The target is lysozyme from Actinomycetes.

Target sequence: MIDPEGEHGVTLSHRETVTDWAAVRGADIRFASVTVTENTNWRDAAAERNLAGAQHVGIHTGARHYARPGAVHDQAEHFVRTASALGAFAPGSLAPALEVEAPSVDDRFIKAWIKHVRQAARVERVLVYAGLDCWTNRLRPDKWADSEVVLWLVRHNEIPGRPGWFHSRLGLHQHGFGAGLPGVDGPIAQDAVVYPFKLTDVLL

Starting binder sequence: MRYDKDVELLKAEQDGDELTFKFEGEDGDEARLRVKINGSSALYLDLEATNGDIDIDELWVKAQVVMNRYFESLQ

A model of the two together, with the target as the first chain:
């Protein structure tokens, strides 16, 4: 069960279809993480529409990069240029996120990506998004997660507020992917802020 | 706020990489949290009320408090 004072959000890309952002906001969605880039040169075709649509209705929006192995500097630069051009680093945005799913993306990649994004975008806060197997078996966040890095657990257990994995920097939980959210045609991922973090702890 | 966040840790026992915490709330209700430790992180294994009728959502808030205190003690 969600902490009643908790904050809820969505994660989306071009694969999701938002038809009415005002209805999404009316369903108490407060933040949105939008895919913007992947690898060194791919751009999500819906990124501008999704960022602008959510921002227009007062949803805190932020850009997300899907990591591929190698070329970390080029990937981070591509992300920063693309996301900056879309206004995704403005104060009050959801912090930039690195999506770690692809094999061979490791702690060294994450550390270097964070360093580059912080320098190039002039931000401190960064989110790192990964599944349970990744957090438990592949990554050691203590090597790179300082007080301005927030961990984001993807675990579709359908129980917001009960992530089932503990770390002092864990602040976000993607608890489900499904249909039924007002203003969205088809399924969308839903996220919650994890106690004791608050929404303001994941914004720029 | 719906849930009581006060918790008193009664006992912590370690068996290899598993830790068991016994704790109670203000009314003397008792609960047990089992986790598998990996450095500064922990995987949930089991959480149950062992005395009293603590709401499961309240148990999860208290478990988060217990784990946060544990991580702070490592610093």
């Amino acid at each position: 069960m969600i902490d009643p004072e908790g904050e809820h959000g969505v994660t989306l890309s071009h694969r999701e279809t938002v038809t009415d952002w005002a209805a999404v906001r009316g369903a108490d969605i407060r933040f949105a993480s939008v895919t913007v880039t992947e690898n060194t040169n791919w751009r999500d075709a819906a990124a501008e529409r999704n960022l602008a649509g959510a921002q227009h209705v007062g949803i805190h929006t932020g850009a997300r990069h899907y990591a591929r192995p190698g070329a970390v500097h080029d990937q981070a630069e591509h992300f920063v240029r693309t996301a900056s051009a879309l206004g995704a680093f403005a104060p009050g945005s959801l912090a930039p996120a690195l999506e770690v799913e692809a094999p061979s993306v490791d702690d060294r990649f994450i550390k270097a990506w964070i360093k580059h994004v912080r320098q190039a975008a002039r931000v401190e806060r960064v989110l790192v998004y990964a599944g349970l197997d990744c957090w438990t078996n592949r990554l050691r966040p203590d090597k790179w997660a300082d007080s301005e890095v927030v961990l984001w657990l993807v675990r579709h257990n359908e129980i917001p507020g009960r992530p089932g994995w503990f770390h002092s920097r864990l602040g976000l939980h993607q608890h489900g992917f499904g249909a039924g959210l007002p203003g969205v045609d088809g399924p969308i991922a839903q996220d919650a802020v994890v106690y004791p973090f608050k929404l303001t702890d994941v914004l720029l | 706020m719906r849930y009581d966040k006060d918790v008193e840790l009664l006992k912590a026992e370690q068996d290899g990489d598993e830790l068991t915490f016994k704790f109670e709330g203000e009314d003397g209700d008792e609960a047990r949290l089992r986790v598998k430790i990996n450095g500064s992180s922990a995987l949930y294994l089991d959480l149950e009320a062992t005395n009293g009728d603590i709401d499961i959502d309240e148990l999860w808030v208290k478990a988060q408090v217990v784990m946060n205190r544990y991580f702070e003690s490592l610093q």

All structures and binding effects described here are computational predictions, not experimental measurements.

The first trial combines A42I and W60R, and predicted binding is greatly reduced. In the starting binder, strand residue Ala42 forms a backbone hydrogen bond with target Phe166, while helix residue Trp60 packs against target Arg162 and Gly164. The variant cannot be placed reliably. Isoleucine may crowd the strand pairing and arginine may repel Arg162, but their effects cannot be separated.

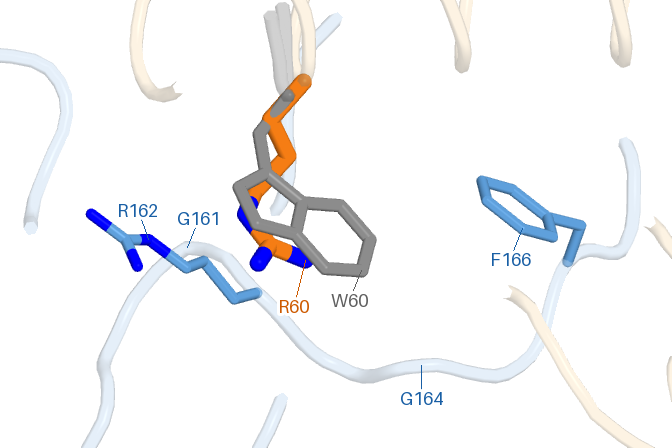
W60R overlaid on the parent pose near target Arg162 and Gly164, with the old side chain gray, the new one orange and target residues blue. The close-ups each come from a single predicted structure, whose polar contacts are dashed; the text counts only contacts that most of the models share.

With V35F and M67Q, predicted affinity is lower. Both positions, one on a strand and one on the helix, still touch target Phe166, but binder Ala42 stops packing against it. A polar glutamine may suit this aromatic ring less well than methionine, or the bulky phenylalanine may disturb its neighbors.

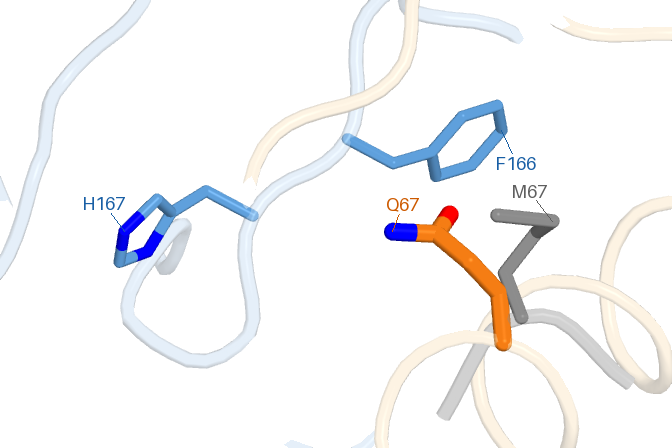
M67Q beside target Phe166 and His167.

The pair K5L and W60E is predicted to be beneficial. Loop residue 5 gives up its contact with target Tyr195. Glu60 packs against target Arg162, as tryptophan did, and adds a salt bridge. Charge complementarity is a plausible explanation, although K5L may contribute. Both substitutions enter the parent sequence, the best design so far and the basis for each following comparison.

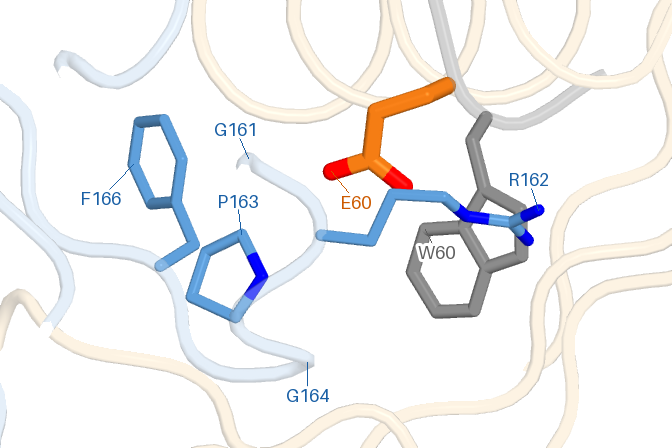
W60E near target Arg162 and Gly164.

A variant carrying Y44R and L47E is predicted to bind more weakly. Strand residue 44 keeps its backbone hydrogen bond to target Gly164 and its packing against Phe166, but now brings a positive charge close to target Arg162. Further along the strand, residue 47 only grazes Arg162 in either form. Repulsion from Arg44 is therefore a reasonable inference.

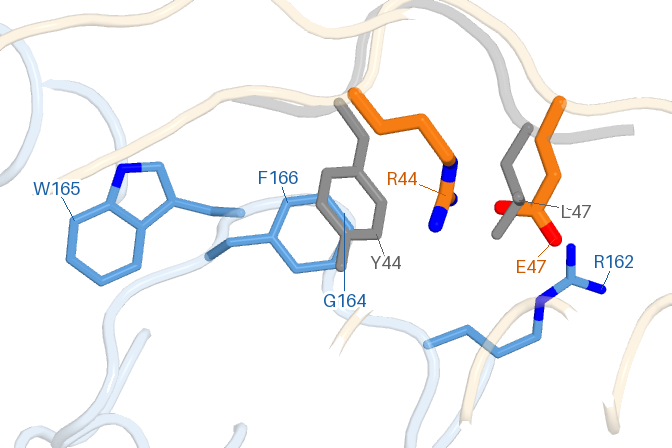
Y44R and L47E near target Arg162, Gly164 and Phe166.

Y44D together with Q64E is computed to be strongly unfavorable. In the parent sequence, Tyr44 lies against target Gly164 and Phe166, and helix residue Gln64 against target Tyr195. No dependable complex emerges for the variant. Carboxylates are costly to desolvate and may be poor partners for these aromatic surfaces.

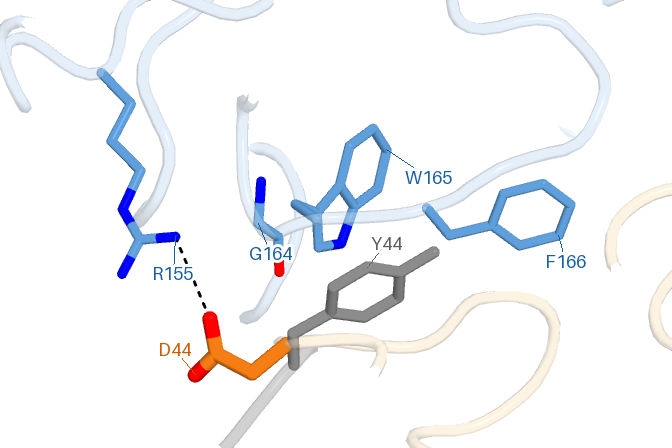
Y44D with target Gly164, Trp165 and Phe166.

For S41N with E60K, predicted affinity is much lower. Strand residue Asn41 retains serine's packing on target Trp165 and His167 and adds a hydrogen bond to Trp165. Lys60 loses the salt bridge to target Arg162 and bonds to the backbone of target Pro160, and the binder shifts. The new hydrogen bonds apparently do not compensate, perhaps because like charges now meet at Arg162.

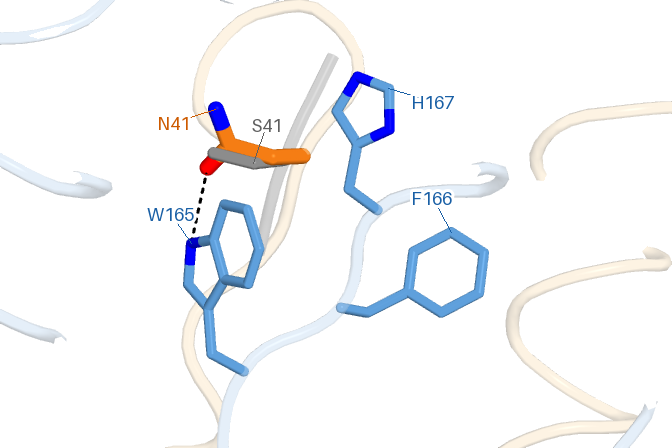
S41N beside target Trp165 and His167.

R2K and E60H leave predicted binding essentially unchanged. Loop residue 2 has little contact with the target before or after. His60 still packs on target Arg162 and bonds to the backbone of target Gly161, while binder Asp57 takes over the salt bridge. A largely uncharged residue thus seems acceptable at 60, at least with an acid nearby. The parent sequence is retained.

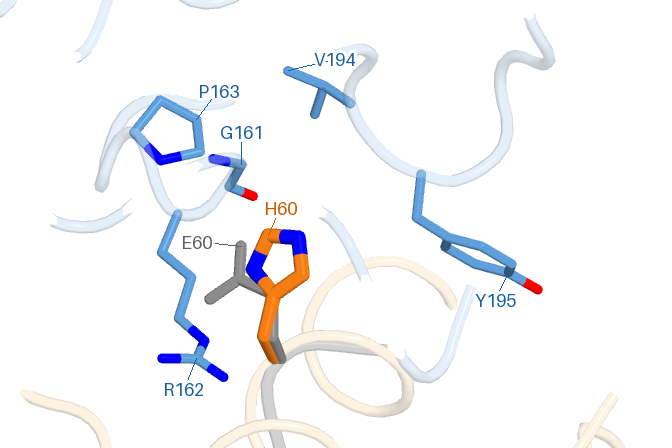
E60H near target Gly161 and Arg162.

The combination of Y3D and L47K is predicted to be neutral. Binder Tyr3, in a loop, touches target Met1, Ile2 and Tyr195; the aspartate loses these contacts and approaches the target's own Asp3. Lys47 has no lasting partner. Meanwhile binder Glu58 replaces Glu60 in the salt bridge to target Arg162. Either the loop contacts matter little or the rearrangement offsets their loss. Neither substitution is kept.

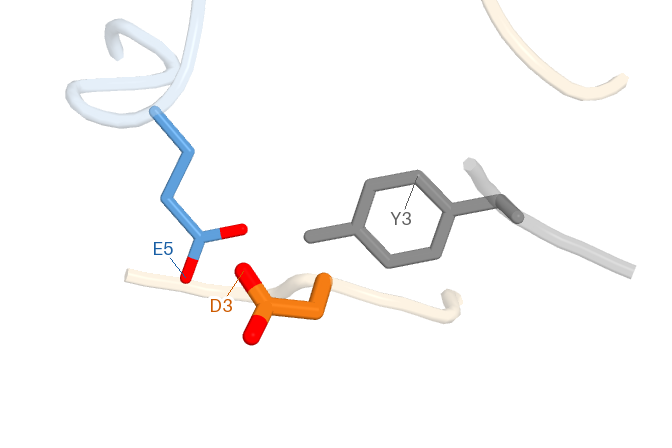
Y3D near target Glu5, with the old binder overlaid on the new pose.

Predicted affinity is also about the same with S41T and T50D. Threonine packs on target Trp165 and His167 just as serine does, suggesting room for an extra methyl group. Strand position 50 stays clear of the target in both forms, and the parent sequence stands.

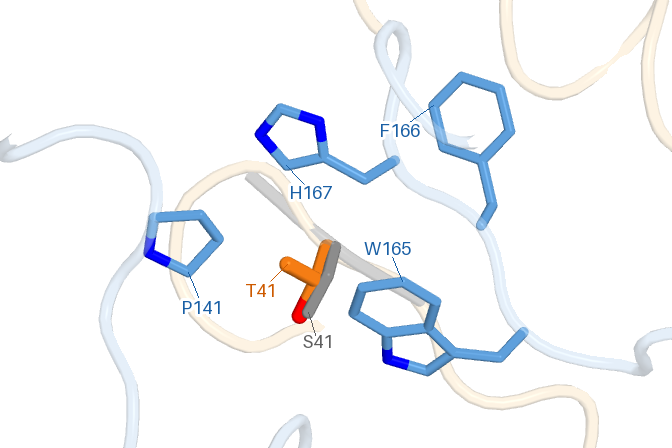
S41T beside target Trp165 and His167.

When L43G accompanies E60K, predicted binding is sharply reduced, and the model finds no convincing arrangement. Glycine removes the side chain that packs against target Leu132 and Trp165, and may also loosen the binder's strand. Lysine again replaces the acidic partner of target Arg162. Both lysine variants and the arginine variant at 60 fare very poorly, which suggests an aversion to positive charge, although each carries a second substitution.

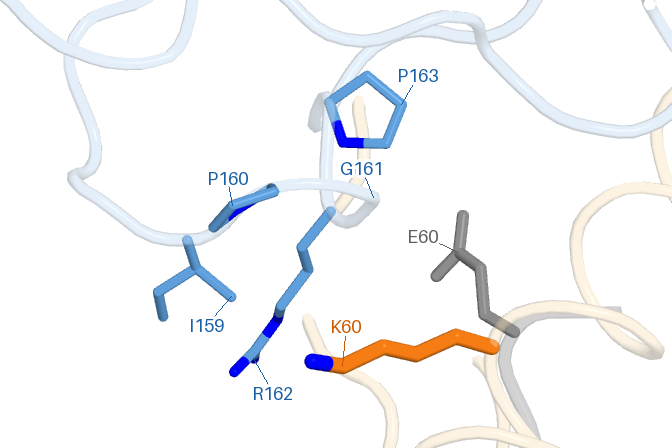
E60K near target Pro160 and Arg162.

With M67L and N68M on the helix, predicted binding is improved. Leu67 maintains the contact with target Phe166. Met68 replaces a polar amide against the same ring and also reaches target Ser168. More nonpolar cover for Phe166 may explain the gain, which comes even though the binder's Glu60 salt bridge is absent from this model. Both substitutions join the parent sequence.

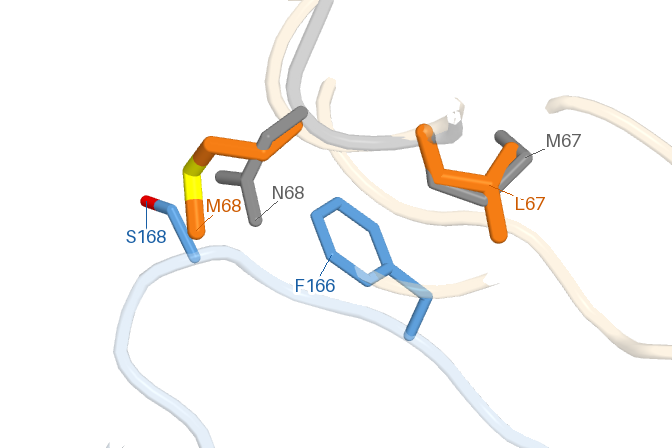
M67L and N68M beside target Phe166 and Ser168.

Y3F with Q64K is computed to be neutral. Binder residue 3, by now only brushing the target, loses steady contact. Lys64 packs on target Tyr195 as glutamine does and adds a hydrogen bond to its backbone. The extra bond brings no evident net benefit, and the pair is not adopted.

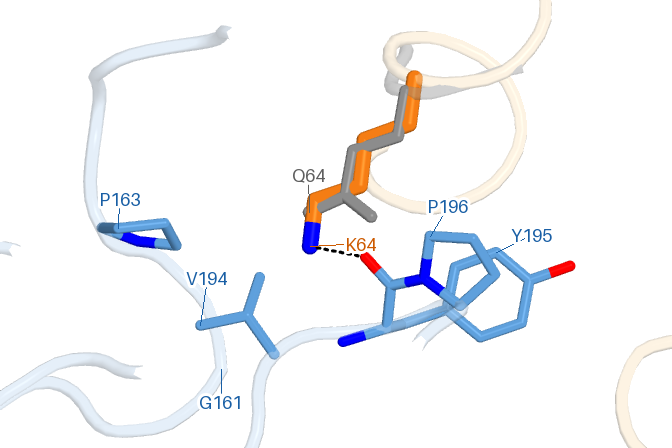
Q64K near target Tyr195 and Pro196.

Q64N and M68I likewise leave predicted binding about unchanged. Asn64 also bonds to the backbone of target Tyr195, while Ile68 keeps the contact with target Phe166 but no longer reaches Ser168. This suggests that nonpolar character matters more than length at 68. The parent sequence stays as it is.

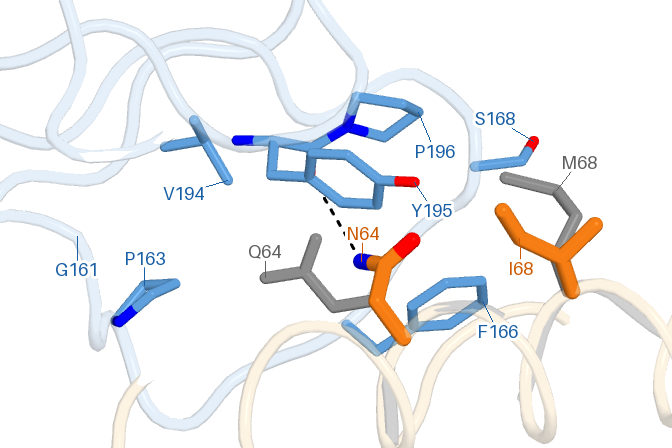
Q64N and M68I near target Phe166, Ser168 and Tyr195.

The trial of L43E and D57T gives lower predicted affinity. Leu43 packs against target Leu132 and Trp165, whereas glutamate only skims Thr136, Gly164 and Trp165. On the helix, Thr57 loses the contact that aspartate makes with target Met1. As with glycine at 43, lost hydrophobic packing is a likely cause, though removing the acid at 57 may also count.

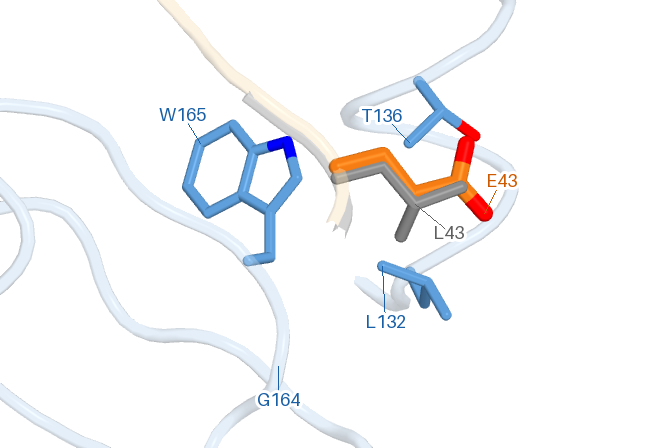
L43E among target Leu132, Thr136 and Trp165.

The variant with V61R and Q64H is predicted to bind more tightly. Helix residue 61 packs on target Tyr195 as either valine or arginine. His64 touches target Phe166 and Pro196 as well as Tyr195, and the salt bridge from binder Glu60 to target Arg162 returns. The imidazole ring may fill this aromatic surface better than glutamine, while arginine can interact favorably with a tyrosine ring. Both substitutions are kept, and neither can be credited alone.

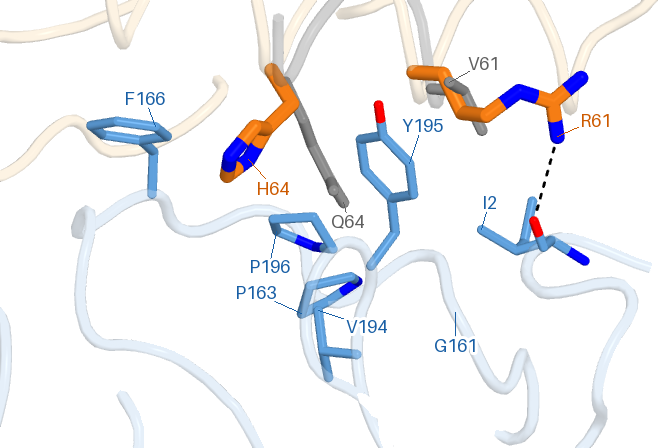
V61R and Q64H near target Phe166, Tyr195 and Pro196.

This last variant is the best design overall. It carries K5L, W60E, V61R, Q64H, M67L and N68M, has a confidently modelled interface, and is predicted to bind much more tightly than the starting binder.

Final binder sequence: MRYDLDVELLKAEQDGDELTFKFEGEDGDEARLRVKINGSSALYLDLEATNGDIDIDELERKAHVVLMRYFESLQ

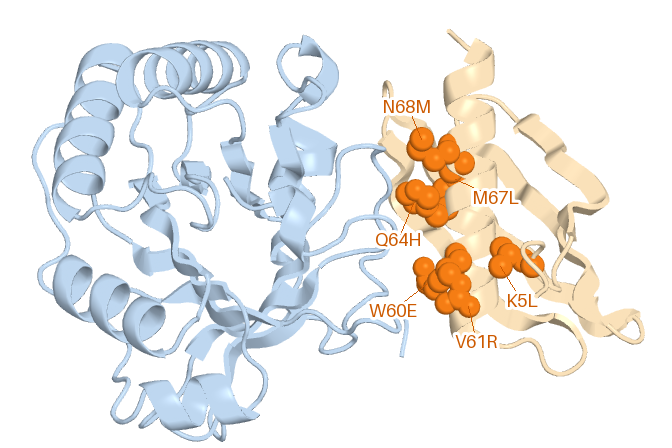
The final complex, with the target pale blue, the binder pale orange and side chains that differ from the start as orange spheres.

The predictions favor a binder that lays a strand along the target's Gly164–Phe166 loop and packs a helix beside it. Binder Ala42 and Tyr44 supply the backbone hydrogen bonds, and Leu43 provides hydrophobic contact with target Leu132, Thr136 and Trp165. Serine or threonine suits position 41, while binder Asn38 and Ser40 hydrogen-bond to target Thr136 and Asp142, respectively. On the helix, the favored arrangement surrounds target Phe166 with nonpolar residues at 67, 68 and 71, places Arg61 and His64 against target Tyr195, and faces target Arg162 with glutamate at 60, where histidine is also tolerated.

Because every trial changes a pair of residues, the warnings are inferences. The predictions argue against lysine or arginine at 60, a charged residue at 44, and glycine or glutamate at 43, and more tentatively against added bulk at 35 or 42, an acid at 64 and a polar residue at 67.